# Substitutions in a minibinder against a YdgH/BhsA/McbA-like protein

The target was a YdgH/BhsA/McbA-like domain-containing protein from Enterobacterales.

Target sequence: MKNMMMKSLTIAGIFFVSAGAMAAQEISKDEAKNYTEVGTVSTSGTFTDPKDAKDEISKLADEKGGKYYVITSARVEGKVQGTATVYK

The site spanned the start of a helix, the neighboring strands and loops, and part of the N-terminal segment. The binder was a helical miniprotein of 86 residues.

Starting design: SEELMQELFQALQDFVKVAKEEADAEEKAIVAKFEKRVKWVEESGSESPLKMTAAWVLKNMEKRRNKSKRLRKAYNRLRRRLRALQ

Modelled complex:
């Protein structure tokens, strides 16, 4: 994201700190090279909203013992579903 | 790239603004959700919330995209920017 979005995301930096304290964090594929893959997770339900799907993925990753995840697919076909590779 | 992500976010914001301005009574609830998720995307600062929200907005507005020239133009720009990142 450009400077405006990154500058606005100083507030999001506070958000990330809170999310990191409570659930696994999303990282890029390049960052994932530094960590150990522990498995995959997929949303088990249906969601009408992308935030709810992402929050479930973060929770599932944490439950699998991961600290990080990379979303590998997301489907938005009237309902939102996603799959992620989980890392520690 | 960061430039492509910024352009996508601008296109998303612009589309949701137009959709809000042109919303009929049936659209007001979903457009309010769009606005909340644009704020969430801005706060998240990462690629997947942005791409997922853009796709979700496009899907929800697909059948209404030709309701005005202004909405159609904003819709097509948003779709084009999303494709550039996929």

In the binder's second helix, R37 formed a salt bridge with target D49, and W40 lay against target P50, K51 and K54. The third helix ran from binder S48, hydrogen-bonded to target E26, past P49, M52, A55 and W56 to K59, which met target E77.

All structures and effects on binding described here were computed by a predictive model, and none was measured in a laboratory. Each candidate carried one or more binder substitutions and was compared with the working design, the best design up to that point.

## W40R

W40R was predicted to destabilize the complex. The tryptophan, in the second helix, had rested against target P50, K51 and K54, whereas the arginine candidate could not be placed reliably. A broad aromatic ring probably suited the proline and the lysine hydrocarbon stems, and a positive charge near both lysines may have added repulsion.

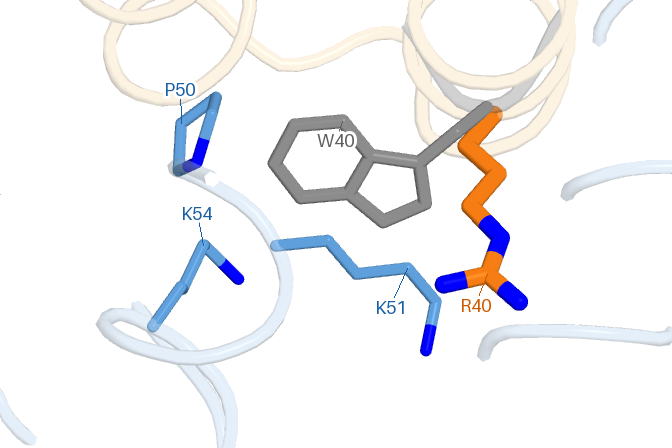
W40R laid onto the earlier design's pose, with the old side chain in gray, the new one in orange and target P50, K51 and K54 in blue. Only one of the repeated predictions is pictured each time, with dashes for its possible hydrogen bonds; the text follows the consensus of the predictions, so the two can differ.

## E42K

With E42K, predicted binding was essentially unchanged. The glutamate, in the second helix, had only grazed target M5 and A12. In a shifted pose, the lysine lay against target K7 and made a backbone hydrogen bond to it. These contacts brought no evident advantage, and the starting design was kept.

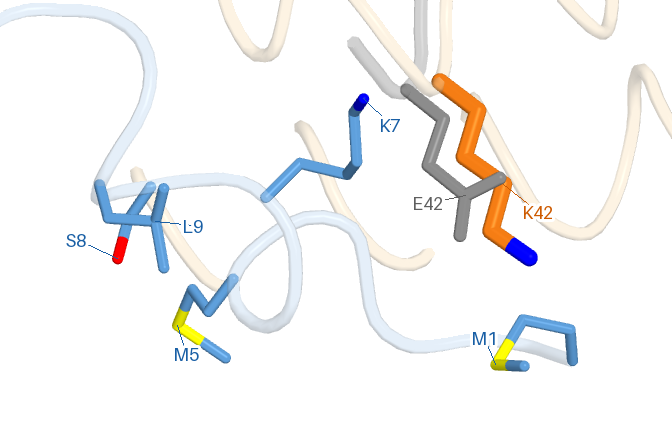
E42K beside target M1, M5, K7, S8 and L9.

## R37M/G45L

R37M/G45L left computed binding about level and was not adopted. Binder R37 had paired with target D49 and touched K51, while G45, in a binder loop, had skimmed target L9. Methionine cannot form that salt bridge, and the model settled on no dependable arrangement, so the contacts did not explain the neutral result.

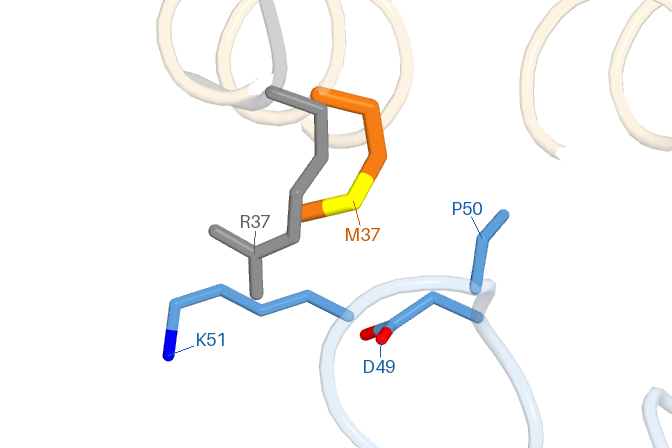
R37M with target D49, P50 and K51.

## G45I/P49Y

The G45I/P49Y candidate was less likely to bind, by the model. It enlarged both the loop glycine near target L9 and the third-helix proline that had leaned on target K54. Its placement on the target was uncertain, and the decline could not be assigned to either substitution alone.

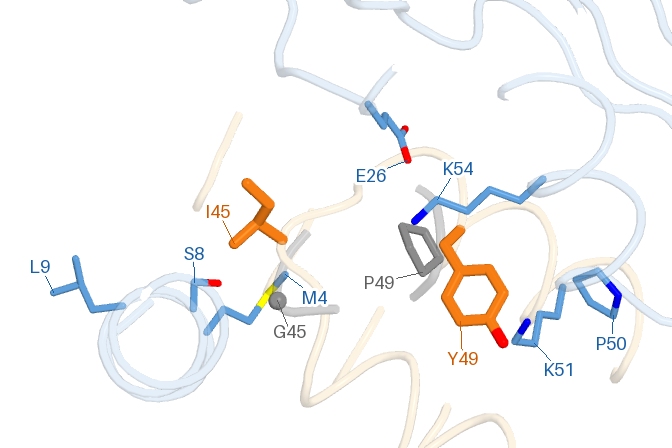
G45I/P49Y among target residues including L9, E26, P50 and K54.

## R37K

Computed binding went down with R37K. Lysine preserved the charge that had paired with target D49, yet no reliable pose emerged. Positive charge alone therefore seemed insufficient here. Arginine's reach or shape may have mattered, although the neutral R37M/G45L result argued against a strict need for the salt bridge.

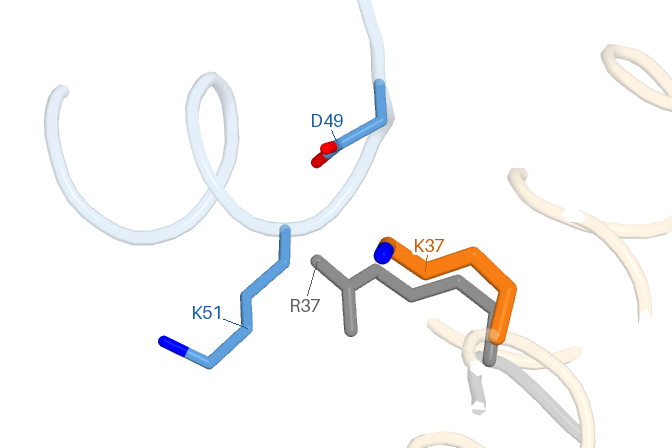
R37K next to target D49 and K51.

## E42F

E42F made no appreciable difference to predicted binding. Phenylalanine settled against target M4 and M5, where glutamate had made only glancing contact with target M5 and A12. Aromatic rings generally pair well with methionine but, as with E42K, added contact with the target's N-terminal segment appeared to count for little.

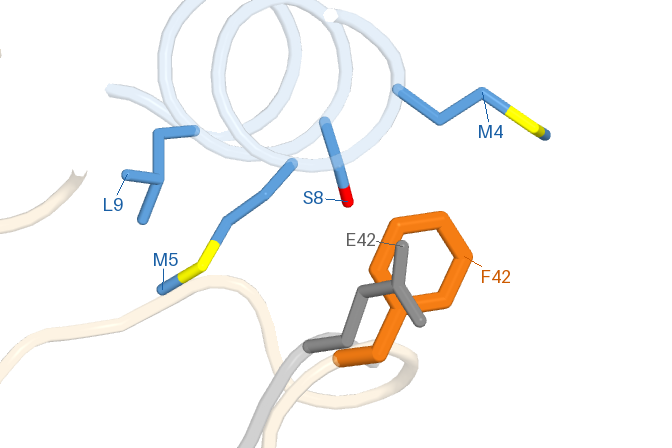
E42F near target M4, M5, S8 and L9.

## P49W

P49W was predicted to stabilize the complex greatly, and this candidate became the working design. Proline, near the start of the third helix, had touched only target K54. Tryptophan reached target P50, A53, K54 and I71 and formed a hydrogen bond with Y69. Its indole probably filled a largely nonpolar patch between the target's helix and strand while offering a polar group to the tyrosine.

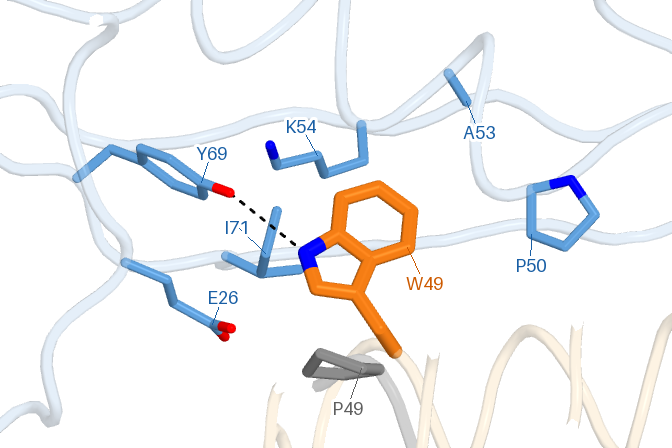
P49W with target E26, P50, A53, K54, Y69 and I71.

## R37Y

R37Y reduced predicted binding relative to the P49W working design. Tyrosine hydrogen-bonded to target D49 and lay along D49, P50 and K51, while the pose moved and brought binder M52 against target V76. These contacts apparently did not make up for the loss of arginine or the change in pose.

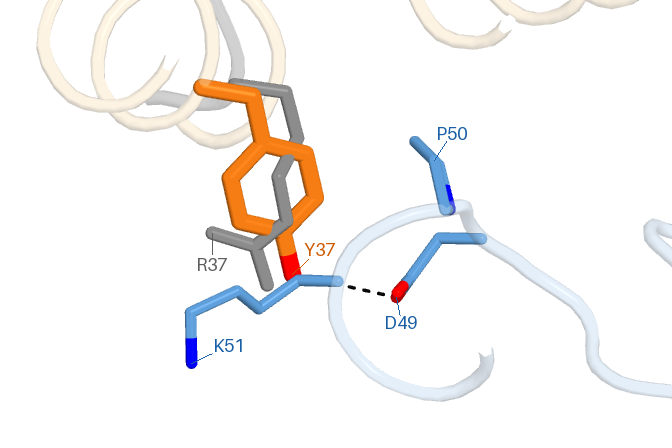
R37Y alongside target D49, P50 and K51.

## E43L/S44N

E43L/S44N was predicted to impair binding. Neither of these second-helix positions had made consistent contact with the target, and afterward only N44 brushed target K54. Binder W49 also switched its hydrogen bond from target Y69 to E26. The effect may have been indirect, and the roles of the two substitutions could not be separated.

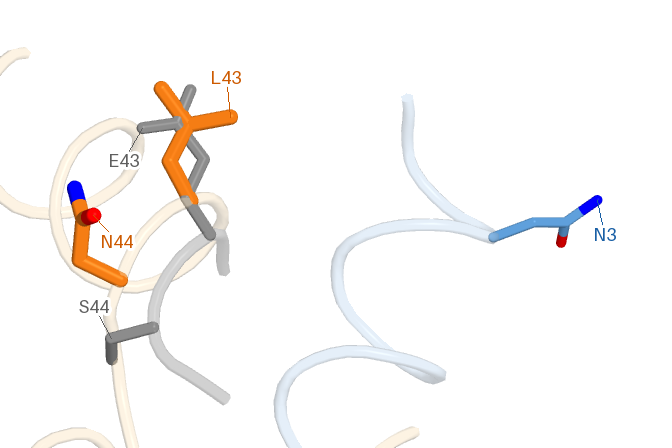
E43L/S44N shown with target N3.

## W40Y

Computed binding fell sharply with W40Y. Tryptophan had covered target P50, K51 and K54, and with tyrosine the model found no convincing placement. Since both a charged replacement and a smaller aromatic one had fared poorly, the size and shape of the indole seemed important at this position.

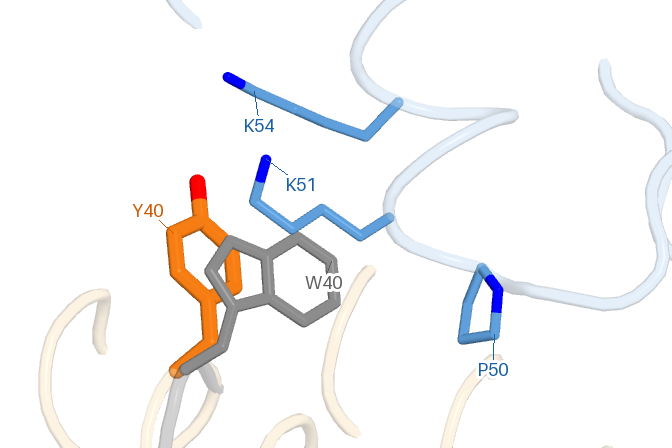
W40Y superimposed on the earlier design's pose, with target P50, K51 and K54.

## W49D

Predicted binding stayed about the same with W49D. Aspartate gave up tryptophan's contacts with target P50, A53, Y69 and I71 but formed a salt bridge with K54, despite lying near the like charge of target E26. The pose moved, separating binder W56 from its packing against target T48, and binder K59 from target G78. Charge pairing may have offered an alternative to nonpolar burial, though the contacts did not fully explain the tie. The working design retained W49.

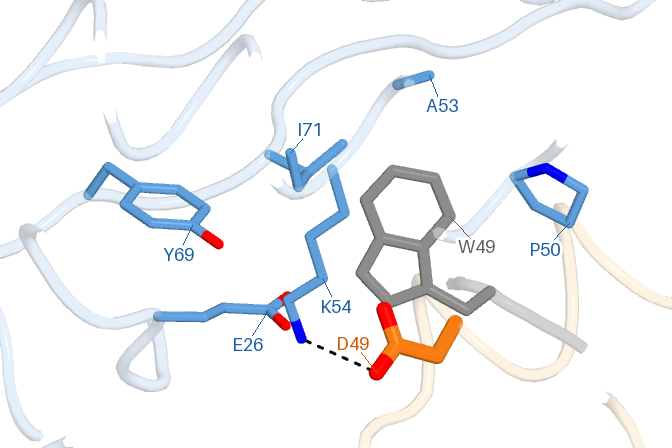
W49D amid target E26, P50, A53, K54, Y69 and I71.

## E42Q

The E42Q candidate was about as likely to bind as the working design, by the model, and was not kept. Neither side chain engaged the target consistently. In an altered pose, binder T53 met target P50, and binder W49 lost its hydrogen bond to target Y69. Position 42 again appeared tolerant.

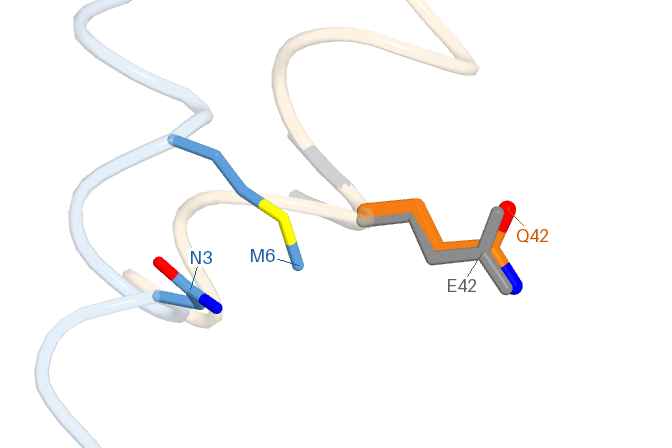
E42Q shown with target N3 and M6.

## G45F

G45F was predicted to destabilize the complex. This loop position had no lasting target contact before or after, although the binder shifted and its K33 came against target D49. The contacts offered no clear cause. A bulky residue may have altered the loop, but leucine had been tolerated here alongside R37M.

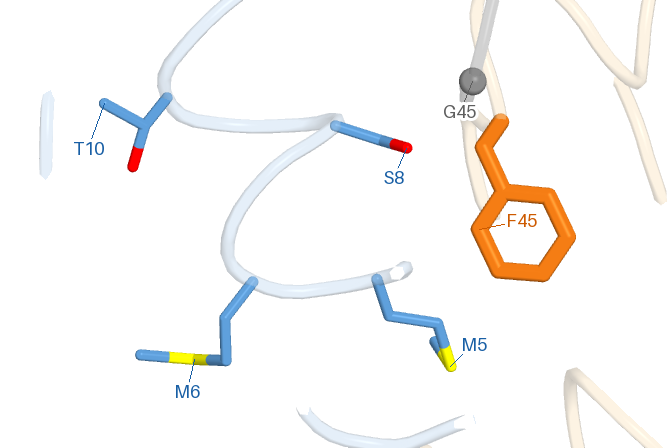
G45F with target M5, M6, S8 and T10.

## A55L

Computed binding went up with A55L, which joined P49W in the working design. Both alanine and leucine, in the third helix, contacted target V76, and the larger aliphatic side chain probably covered that valine more fully. The pose also adjusted: binder T53 reached target P50, binder W56 stopped packing against target T48, and binder K59 left target G78.

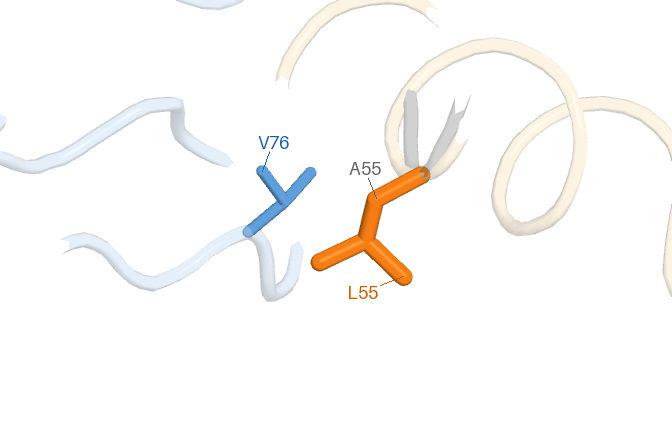
A55L beside target V76.

## S46A/S48G

S46A/S48G was predicted to improve binding, and both substitutions were carried forward. The two serines had hydrogen-bonded to target E26, with S48 also touching target I71. Afterward, A46 in the binder loop rested against E26, and the backbones of binder G48 and W49 hydrogen-bonded to it. W49 also gained packing against target E26 and I57, while binder T53 parted from target P50.

Exposed backbone NH groups at the start of a helix are good partners for a carboxylate. The smaller residues plausibly let the third helix approach the glutamate more closely, although neither substitution was tested alone.

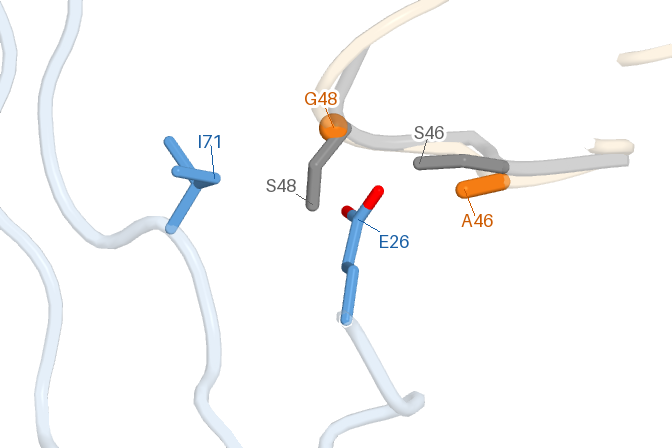
S46A/S48G with target E26 and I71, the old binder laid onto the new pose.

## W56H

W56H greatly reduced predicted binding. This third-helix tryptophan had spanned target P50 and V76 and hydrogen-bonded to the backbone of target T48. With histidine, the binder's position became uncertain. Histidine can also donate a hydrogen bond, but its smaller, more polar ring probably could not bridge the same surfaces.

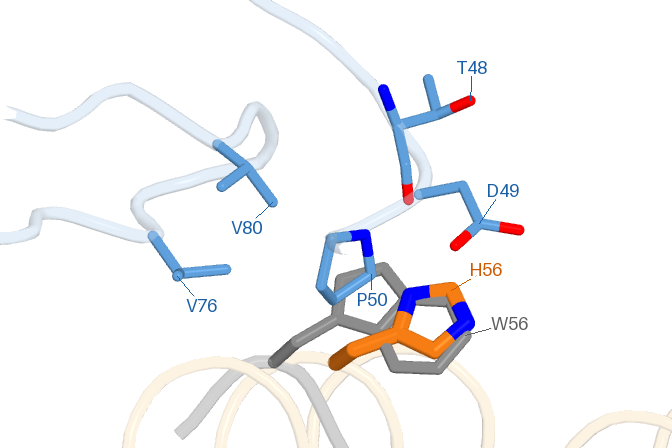
W56H among target T48, D49, P50, V76 and V80.

## K59I

By the model, K59I made the design far less likely to bind. Lysine, further along the third helix, had lain against target V76 and formed a salt bridge with E77. Isoleucine made only faint contact with target V76, G78 and V80, and the pose shifted, adding packing between binder W49 and target Y69. The shorter, branched side chain presumably lacked the reach and charge that suited this acidic loop.

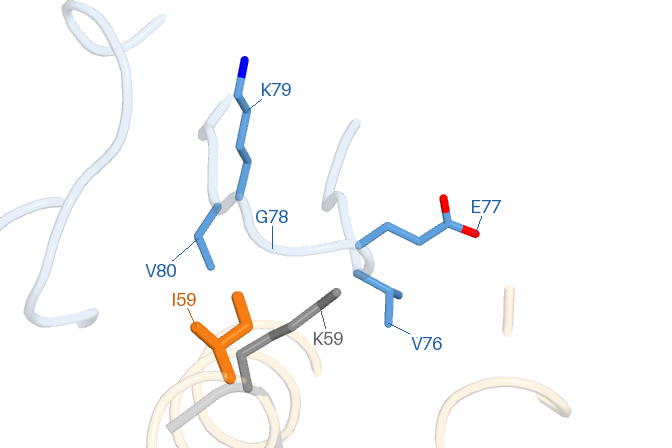
K59I near target V76, E77, G78, K79 and V80.

## R37Q/L55M

R37Q/L55M was predicted to impair binding severely. Glutamine touched target P50 and hydrogen-bonded to the K51 backbone, but the salt bridge with target D49 was gone. Methionine kept leucine's contact with target V76 and lost the one with R75. Either change, or both, could have caused the drop.

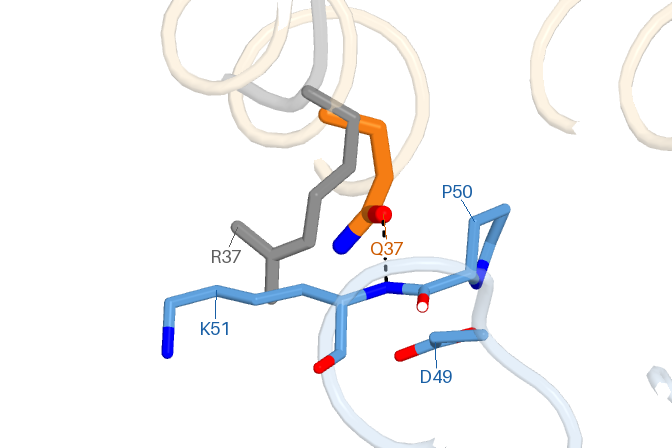
R37Q with target D49, P50 and K51.

## Q10K/G48T

Computed binding dropped steeply with Q10K/G48T. Position 10, in the first helix, had no consistent target contact in either form. T48 touched target I71, but the backbone hydrogen bonds from binder positions 48 and 49 to target E26 disappeared, as did the packing of A46 and W49 against it. Binder W49 formed a different hydrogen bond to E26, and binder K33 and M52 met target D49 and V76, respectively. The branched threonine may have crowded the helix start away from the glutamate, although a contribution from Q10K could not be excluded.

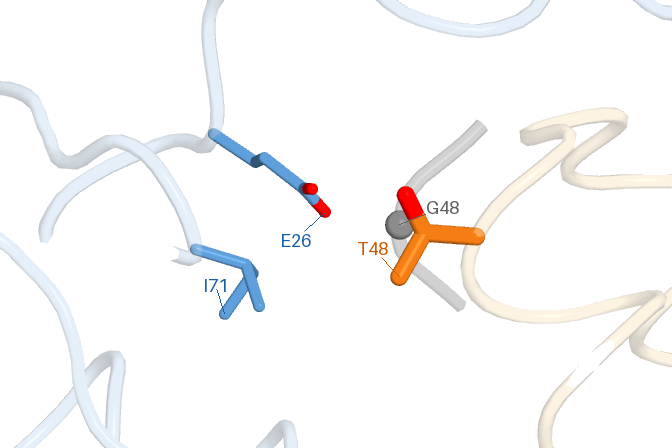
G48T beside target E26 and I71.

## P49W/A55L/S46A/S48G

The best design overall combined P49W, A55L and S46A/S48G. Its predicted binding was far better than that of the starting design, and its interface was modelled with confidence.

Final design: SEELMQELFQALQDFVKVAKEEADAEEKAIVAKFEKRVKWVEESGAEGWLKMTALWVLKNMEKRRNKSKRLRKAYNRLRRRLRALQ

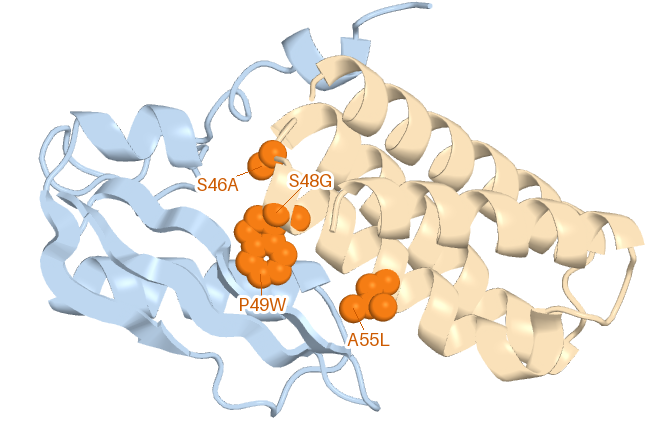
The whole final complex, with the target in pale blue, the binder in pale orange and the side chains that differ from the start as orange spheres.

## What the predictions favored against this target

The predictions favored tryptophans at binder positions 40, 49 and 56, clustered around target P50. W40 also covered target K51 and K54, W49 lay between the target helix and Y69 and I71, and W56 linked target V76 to the T48 backbone. Smaller aromatic rings at 40 or 56 were very costly. Position 49 was more permissive, since aspartate paired with target K54 did about as well as tryptophan.

Around this core, the model preferred leucine to alanine at binder position 55, against target V76, and favored the small pair A46 and G48, with the helix backbone bonded to target E26. Long, positively charged side chains suited the acidic edges: binder K59 met target E77, and binder R37, joined in the final design by the unvaried K33, met target D49. No replacement at 37 improved on arginine, and even lysine lowered predicted binding.

The predictions argued against shrinking W40 or W56, placing arginine at 40, trading K59 for a branched nonpolar residue and, less certainly, adding bulk at binder positions 45 or 48. Extra contact between binder position 42 and the target's N-terminal segment brought no predicted gain.